The target was an RNase A-like domain-containing protein from Lachnospiraceae.

Target sequence: MNFKEKKVIADRISVWYDEYVDRYFSDISRFGHLKNRHIDVDDKMLMRRITNEGLYFSSTFSGLSETMIVELCLCGLHEFKDEVTLYMADRDDHEDYKLFINTDRVIGKSYYKNPQLHNWDNGAVECMDFIIAIKHRLEDNGFYIATVYPVCGDFDNW

Starting nanobody, numbered sequentially like the target: QVQLQESGGGLVQAGGSLRLSCAVSGSTLSIVPIGWYRQAPGKQREFVASIFRTGSTEYRDSVKGRFTISRDNAKNTVYLQMNSLKPEDTAVYYCNALAIKKTGRGKLYNYWGQGTQVTVSS

Co-folded model of the target and the binder:
């Protein structure tokens, strides 16, 4: 599908996108692993996930309410409407689409496997950014949120 | 650029009511959440209430049941109805808005009004 064909489909999606996003993602249960893996998770659990699941890093929001985190995600989805609607139009793209949001304030923390960037004896690294990872829904032209998590700058963009 | 204008502050007796208004200009599509904070002399600024794009609301525990936040999208204005006011509610009340704008990556911006004085006398 060429860009012009994707743009026609994306423009059609744009007609209903804002109302769809507000209705569909009004509840934290629509945010994939966010609530169970990335909100107010203690440090031992973050480290345990890296070890037991072989993760490169494990992060959690802290100091924000669930409602605030959901709202920040909605703000991001609305601001990136053009990019997300193009992603939704390209059904052949099987990759996750990731939105990156910089907040300029501490919103969470992370442990990282890479010892040059992190020393677990010194505690978690503070995070001021977060990612919204979205995927195509199999059933329709919609999308779902696979997960939302804090990150520490560009380190996780490798 | 987002601009916030508070109004509705003043002097009221304990047990009285006030309604604060926050008029928002400069953008409406990226402003969520909108809320109220307050600061008494010699104290840190503290959260009072927020209203979110979804219509959900949050309140500081000490104001639950007495304060109600609401939004009129047609007027692009947020209200704080303050009932059963106590001397402890005396403070400068600030309107706050959070917005995400993209210049590549998204960036969160934090906007504040100038504040409006609320004084509750015993």
């Amino acid at each position: 599908m060429n860009f012009k064909e994707k743009k026609v489909i994306a423009d059609r999606i744009s007609v209903w996108y804002d109302e769809y996003v507000d209705r569909y993602f009004s509840d934290i249960s629509r945010f994939g692993h966010l609530k169970n893996r990335h909100i107010d998770v203690d440090d031992k659990m973050l480290m345990r996930r890296i070890t037991n699941e072989g993760l490169y890093f494990s992060s959690t929001f802290s100091g924000l309410s669930e409602t605030m985190i959901v709202e920040l995600c909605l703000c991001g989805l609305h601001e990136f409407k053009d990019e997300v609607t193009l992603y939704m139009a390209d059904r052949d793209d099987h990759e996750d689409y990731k939105l990156f949001i910089n907040t300029d304030r501490v919103i969470g923390k992370s442990y990282y496997k890479n010892p040059q960037l992190h020393n677990w004896d010194n505690g978690a690294v503070e995070c001021m950014d977060f990612i919204i990872a979205i995927k195509h829904r199999l059933e329709d032209n919609g999308f779902y949120i696979a997960t939302v998590y804090p990150v520490c700058g560009d380190f996780d963009n490798w | 650029q987002v601009q916030l204008q508070e109004s509705g502050g003043g002097l009221v007796q304990a047990g009285g009511s006030l309604r604060l208004s926050c008029a928002v200009s400069g953008s409406t599509l990226s402003i969520v959440p909108i809320g109220w904070y307050r600061q008494a002399p010699g104290k840190q600024r503290e959260f009072v209430a927020s209203i979110f794009r979804t219509g959900s609301t949050e309140y500081r525990d000490s104001v639950k049941g007495r304060f109600t936040i609401s939004r009129d999208n047609a007027k692009n204005t947020v209200y704080l109805q303050m009932n059963s006011l106590k001397p402890e509610d005396t403070a400068v009340y600030y309107c706050n808005a959070l917005a995400i704008k993209k210049t590549g990556r998204g960036k969160l911006y934090n906007y504040w009004g100038q504040g409006t004085q609320v004084t509750v006398s015993s």

All structures and binding effects were computed rather than measured.

## Mutant 1: I100→P/L108→V

The predicted consequence of I100→P/L108→V was greatly weakened binding. In the starting binder's CDR3, I100 lay against target C75, G76, E79 and I101, while L108 met L72 and T103 and shared a backbone hydrogen bond with N102. The mutant could not be placed reliably. Proline may have distorted the loop, or valine fallen short, and the starting design remained the current lead.

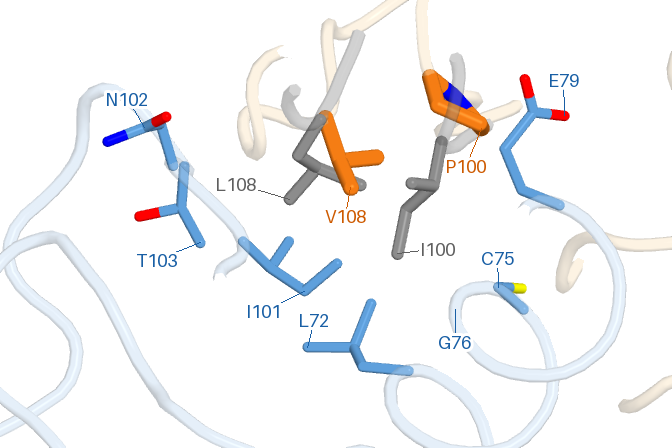
I100→P/L108→V laid onto the earlier pose near target L72, C75, E79 and N102, with old side chains gray, new ones orange and target residues blue. Each close-up shows one of several predicted models, with close polar atoms joined by dashes; the text goes by what most predictions agree on, which may be fewer bonds.

## Mutant 2: K102→I

The K102→I mutant was predicted to bind far worse. Binder K102, in CDR3, had formed a salt bridge with target E83, hydrogen-bonded to E79 and rested against F80. No dependable complex emerged with isoleucine, which was dropped. This acidic patch probably required a long side chain with a positive tip.

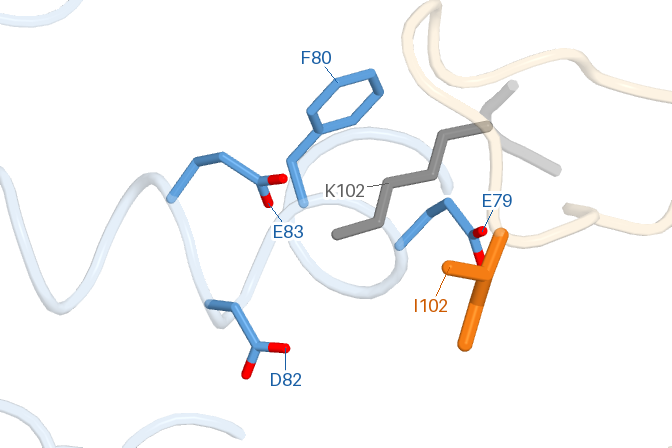
K102→I laid onto the earlier pose beside target E79, F80 and E83.

## Mutant 3: N110→D

The model suggested that N110→D enhanced recognition of the target. Binder N110, in CDR3, had made no consistent contact, whereas aspartate formed a salt bridge with target R105. The substitution apparently supplied a complementary charge with little change in size, and this mutant became the current lead.

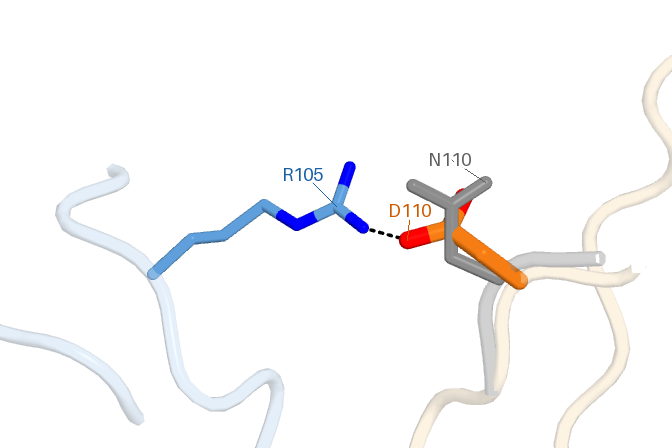
N110→D beside target R105.

## Mutant 4: L98→D/I100→V

Grafting L98→D/I100→V onto the current lead sharply loosened its predicted grip. Binder L98 had covered target M68, and I100 had nestled among L72, C75, G76, E79 and I101. The mutant's placement was uncertain, and it was set aside. A charge beside methionine or a smaller side chain at 100 could each have spoiled this largely nonpolar contact.

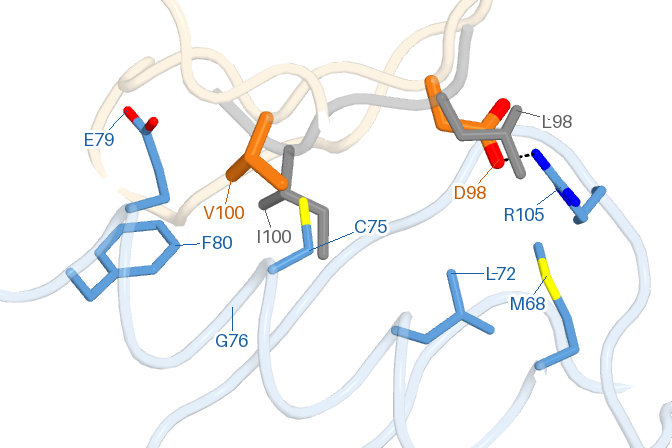
L98→D/I100→V near target M68, L72, C75 and E79.

## Mutant 5: R53→H/L108→F

According to the prediction, R53→H/L108→F made the binder about as good as before at holding the target. In CDR2, histidine exchanged arginine's salt bridge to target D22 for hydrogen bonds to D22 and E71, and lost H78. In CDR3, phenylalanine kept leucine's contacts and also reached target C75, I101 and F130, although binder L98 left M68 and I100 left L72 and G76. Gains and losses may have cancelled, and neither substitution was kept.

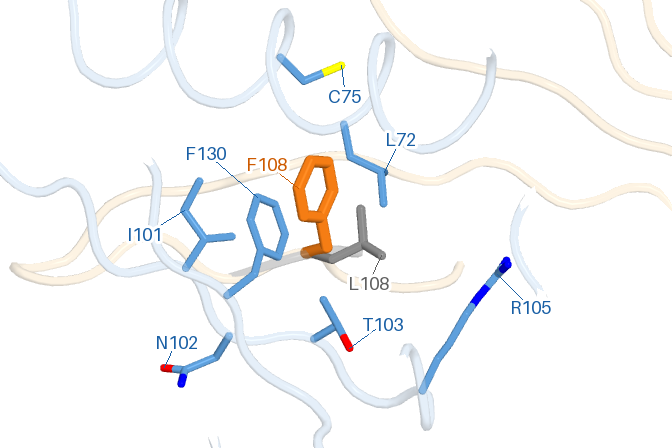
L108→F among target L72, C75, I101, T103 and F130.

## Mutant 6: E58→Q

Compared with the current lead, the binder carrying E58→Q showed a loss of predicted affinity. Binder E58, in CDR2, had hydrogen-bonded to target S65, which glutamine only grazed. The neutral amide was probably a poorer partner for the serine hydroxyl than the carboxylate, and glutamate stayed.

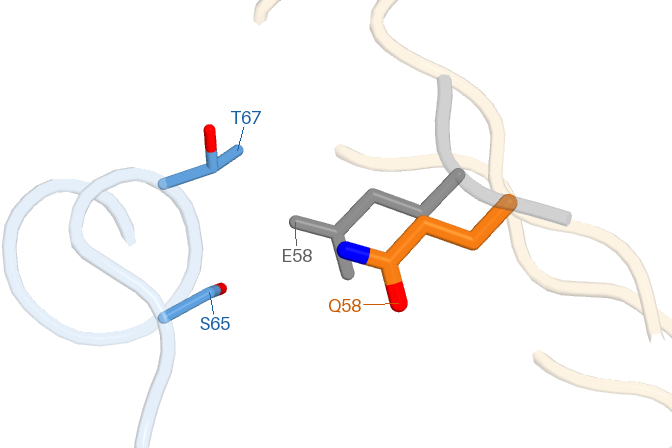
E58→Q near target S65 and T67.

## Mutant 7: S56→P

The computed consequence of S56→P was stronger binding. Binder S56, in CDR2, had only brushed target T67, whereas the proline ring sat against it. Binder V32 also settled against E71, L72 and C75, while R53 gave up its backbone hydrogen bond to E71 and some contact with H78. Added nonpolar contact and a stiffer loop may both have helped. This mutant became the current lead, carrying N110→D with it.

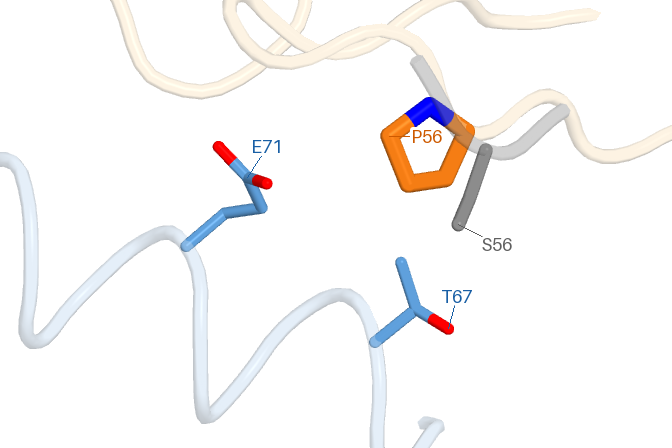
S56→P beside target T67 and E71.

## Mutant 8: S30→Y

The S30→Y mutant was expected to bind less well. Binder S30, in CDR1, had lain at the fringe of target C75 and E79, and tyrosine leaned on H78 instead. The backbones of binder R53 and T54 gained hydrogen bonds to E71, but the bonds from R53 to H78 and from E58 to S65 disappeared. The ring seemed to disturb polar contacts elsewhere, and it was not retained.

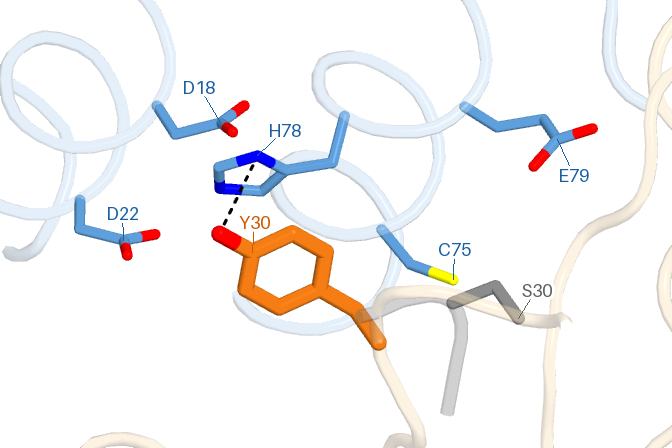
S30→Y near target C75, H78 and E79.

## Mutant 9: E58→N

The model suggested that E58→N severely hindered recognition. Asparagine lost the hydrogen bond to target S65 and found no lasting partner, and new contacts of binder L29 with D18 and H78 did not compensate. Together with E58→Q, this implied that both charge and reach mattered, since the shorter amide fared worse. The current lead stood.

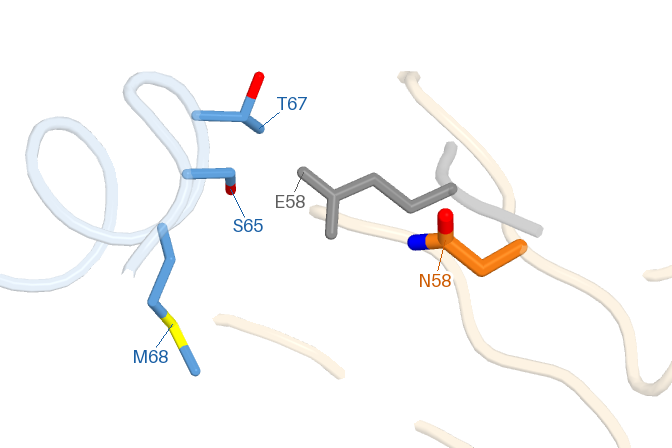
E58→N near target S65, T67 and M68.

## Mutant 10: L29→F

Introducing L29→F left the current lead's predicted grip essentially unchanged. Binder L29, in CDR1, had skirted target D18, C75 and H78, while phenylalanine lay against H78. This peripheral site apparently accepted a larger hydrophobic group without rewarding it, and leucine stayed.

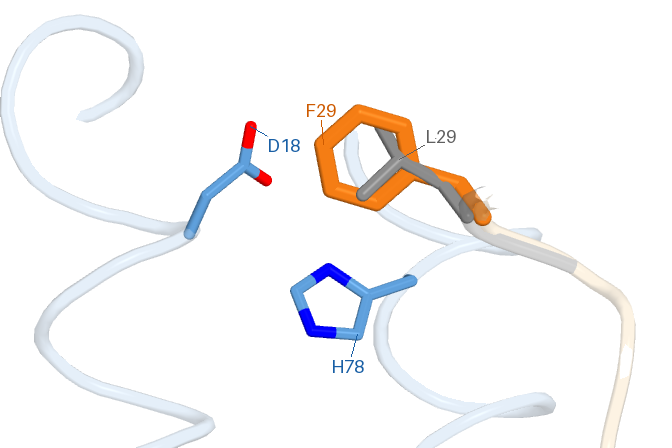
L29→F beside target D18 and H78.

## Mutant 11: I31→Y/K101→R

By the prediction, I31→Y/K101→R made the binder worse at holding the target. Binder I31 in CDR1 and K101 in CDR3 had made only glancing contact with target C75 and E79, respectively. Tyrosine now met H78, and arginine formed a salt bridge with E79. As with S30→Y, however, backbone hydrogen bonds to E71 appeared while those from binder R53 to H78 and E58 to S65 vanished. The resemblance pointed to the tyrosine, without isolating it, and both substitutions were discarded.

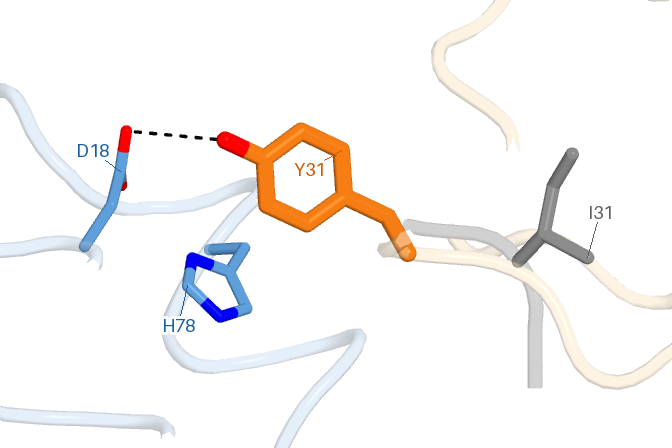
I31→Y near target D18 and H78, with the old binder laid onto the new pose.

## Mutant 12: L29→S

Relative to the current lead, the binder carrying L29→S showed lower computed affinity and was passed over. Leucine's light contacts with target D18, C75 and H78 dwindled to a marginal one with H78. Since phenylalanine had been tolerated, hydrophobic bulk probably mattered here, perhaps partly in shaping CDR1.

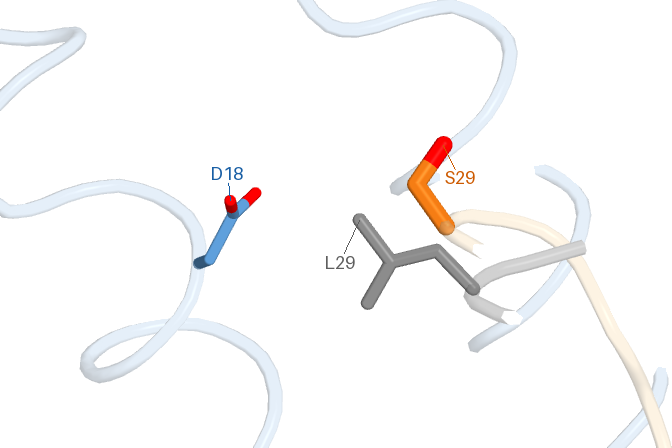
L29→S near target D18.

## Mutant 13: R53→K

The predicted result of R53→K was weakened binding. Lysine preserved the salt bridge with target D22 and the hydrogen bond to H78, and added a backbone hydrogen bond to E71, while binder V32 lost contact with L72. These contacts did not clearly explain the decline, but positive charge alone seemed unable to replace arginine, which was retained.

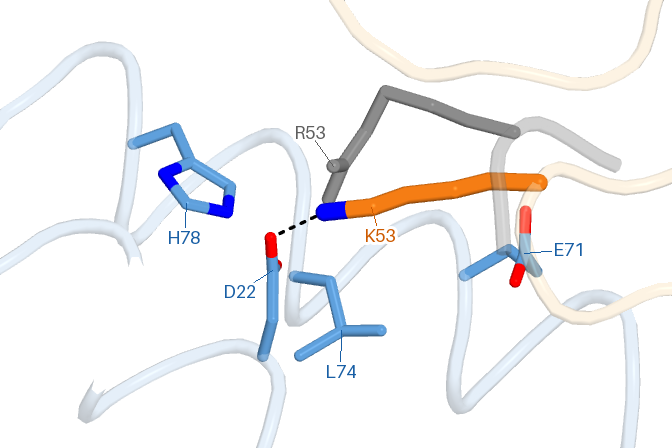
R53→K among target D22, E71, L74 and H78.

## Mutant 14: V32→T/R105→Y

The V32→T/R105→Y mutant was predicted to bind better. In CDR1, threonine lost valine's contact with target L72 but stayed against E71 and C75, its hydroxyl allowing a hydrogen bond to E71. In CDR3, binder R105 had rested on target F100, and tyrosine covered both F100 and N102. Binder L29 also closed onto D18 and H78, and S30 hydrogen-bonded to E79, although the bond from E58 to S65 was lost. Either substitution could have supplied the gain, and both entered the current lead.

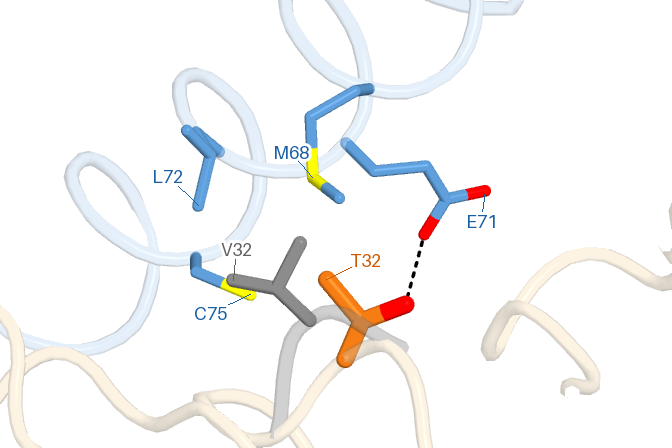
V32→T beside target E71, L72 and C75.

## Mutant 15: L29→M

The model suggested that L29→M had little effect on recognition. Methionine lay against target D18 and H78 just as leucine now did, consistent with a need for nonpolar bulk rather than an exact shape. The current lead was unchanged.

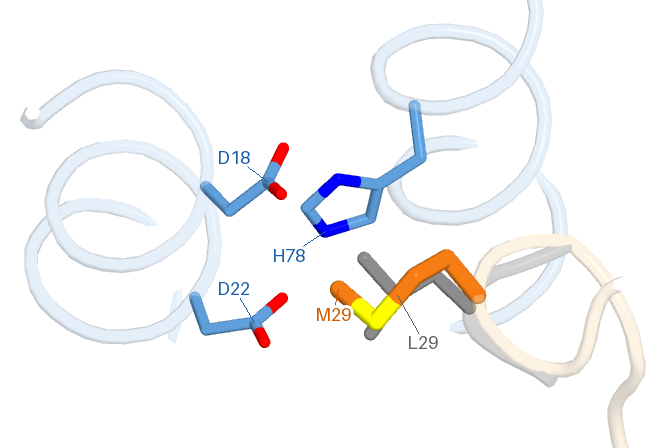
L29→M near target D18, D22 and H78.

## Mutant 16: K101→N

Placing K101→N in the current lead loosened its predicted grip. Lysine and asparagine both merely skimmed target E79, so direct contacts did not account for the difference. Longer-range attraction to the acidic surface may have been lost, though arginine had brought no net gain when paired with I31→Y. Lysine was kept.

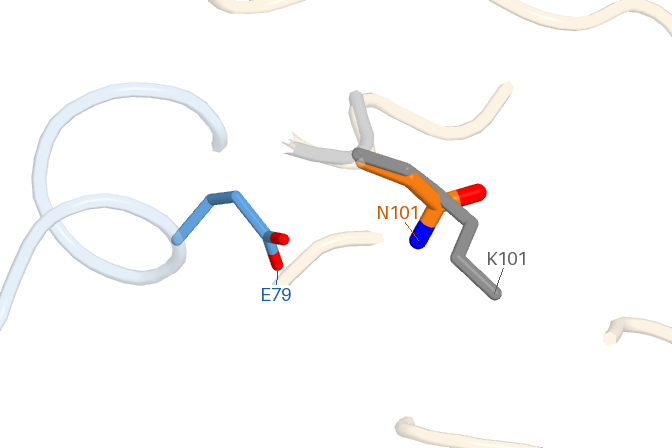
K101→N near target E79.

## Mutant 17: R53→F

According to the prediction, R53→F made the binder much worse at holding the target. Phenylalanine kept the backbone hydrogen bond to target E71 and met E71 and L74, but forfeited the D22 salt bridge and the H78 hydrogen bond. Binder L29 also withdrew from D18 and H78, and L108 from target R105. Lysine and histidine had both kept a polar link to D22, so its absence plausibly explained the larger loss. The substitution was rejected.

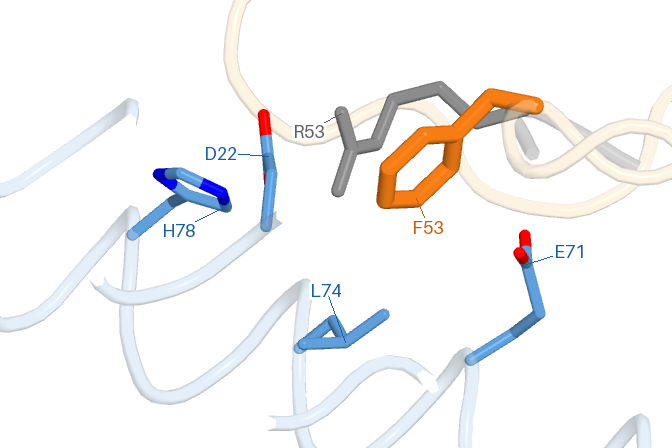
R53→F among target D22, E71, L74 and H78.

## What the predictions favored

The best design was mutant 14, which carried V32→T/S56→P/R105→Y/N110→D. It had a confidently modelled interface and was predicted to bind far better than the starting nanobody.

Final sequence: QVQLQESGGGLVQAGGSLRLSCAVSGSTLSITPIGWYRQAPGKQREFVASIFRTGPTEYRDSVKGRFTISRDNAKNTVYLQMNSLKPEDTAVYYCNALAIKKTGYGKLYDYWGQGTQVTVSS

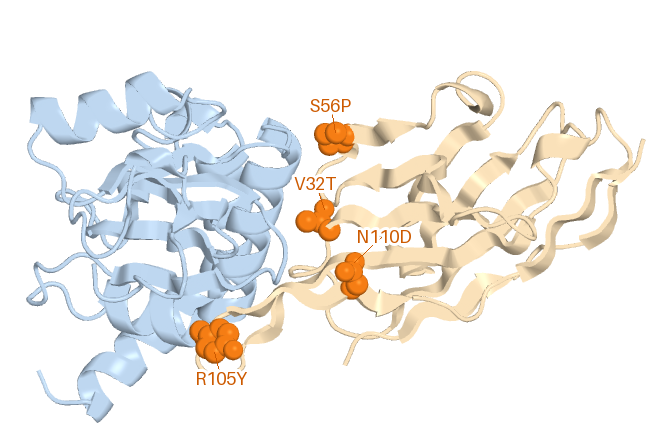
The whole final complex, with the target pale blue, the binder pale orange and the side chains that differ from the start as orange spheres.

The predictions favored a binder that covered the target's helical surface from T67 to E83 with mostly nonpolar side chains. Binder P33, F52 and L98 met M68, P56 met T67, and I100 lay by L72, C75 and G76, while T32 added a hydroxyl suited to E71. Alongside, the backbones of binder G106 and L108 hydrogen-bonded to the target strand bearing F100 and N102, which Y105 also covered.

Around this core, the predictions favored matched charges: binder R53 for target D22, K102 for E83, K107 for D104 and D110 for target R105. Lysine was preferred at binder position 101, and glutamate at 58, although its hydrogen bond did not persist. Position 29 accepted leucine, methionine or phenylalanine.

The substitutions to avoid, by these predictions, were nonpolar replacements at binder positions 53 and 102, lysine at 53, amides at 58 and 101, serine at 29, and tyrosine at 30 and possibly 31. Paired substitutions that shrank I100 along with L98 or L108 were also strongly disfavored.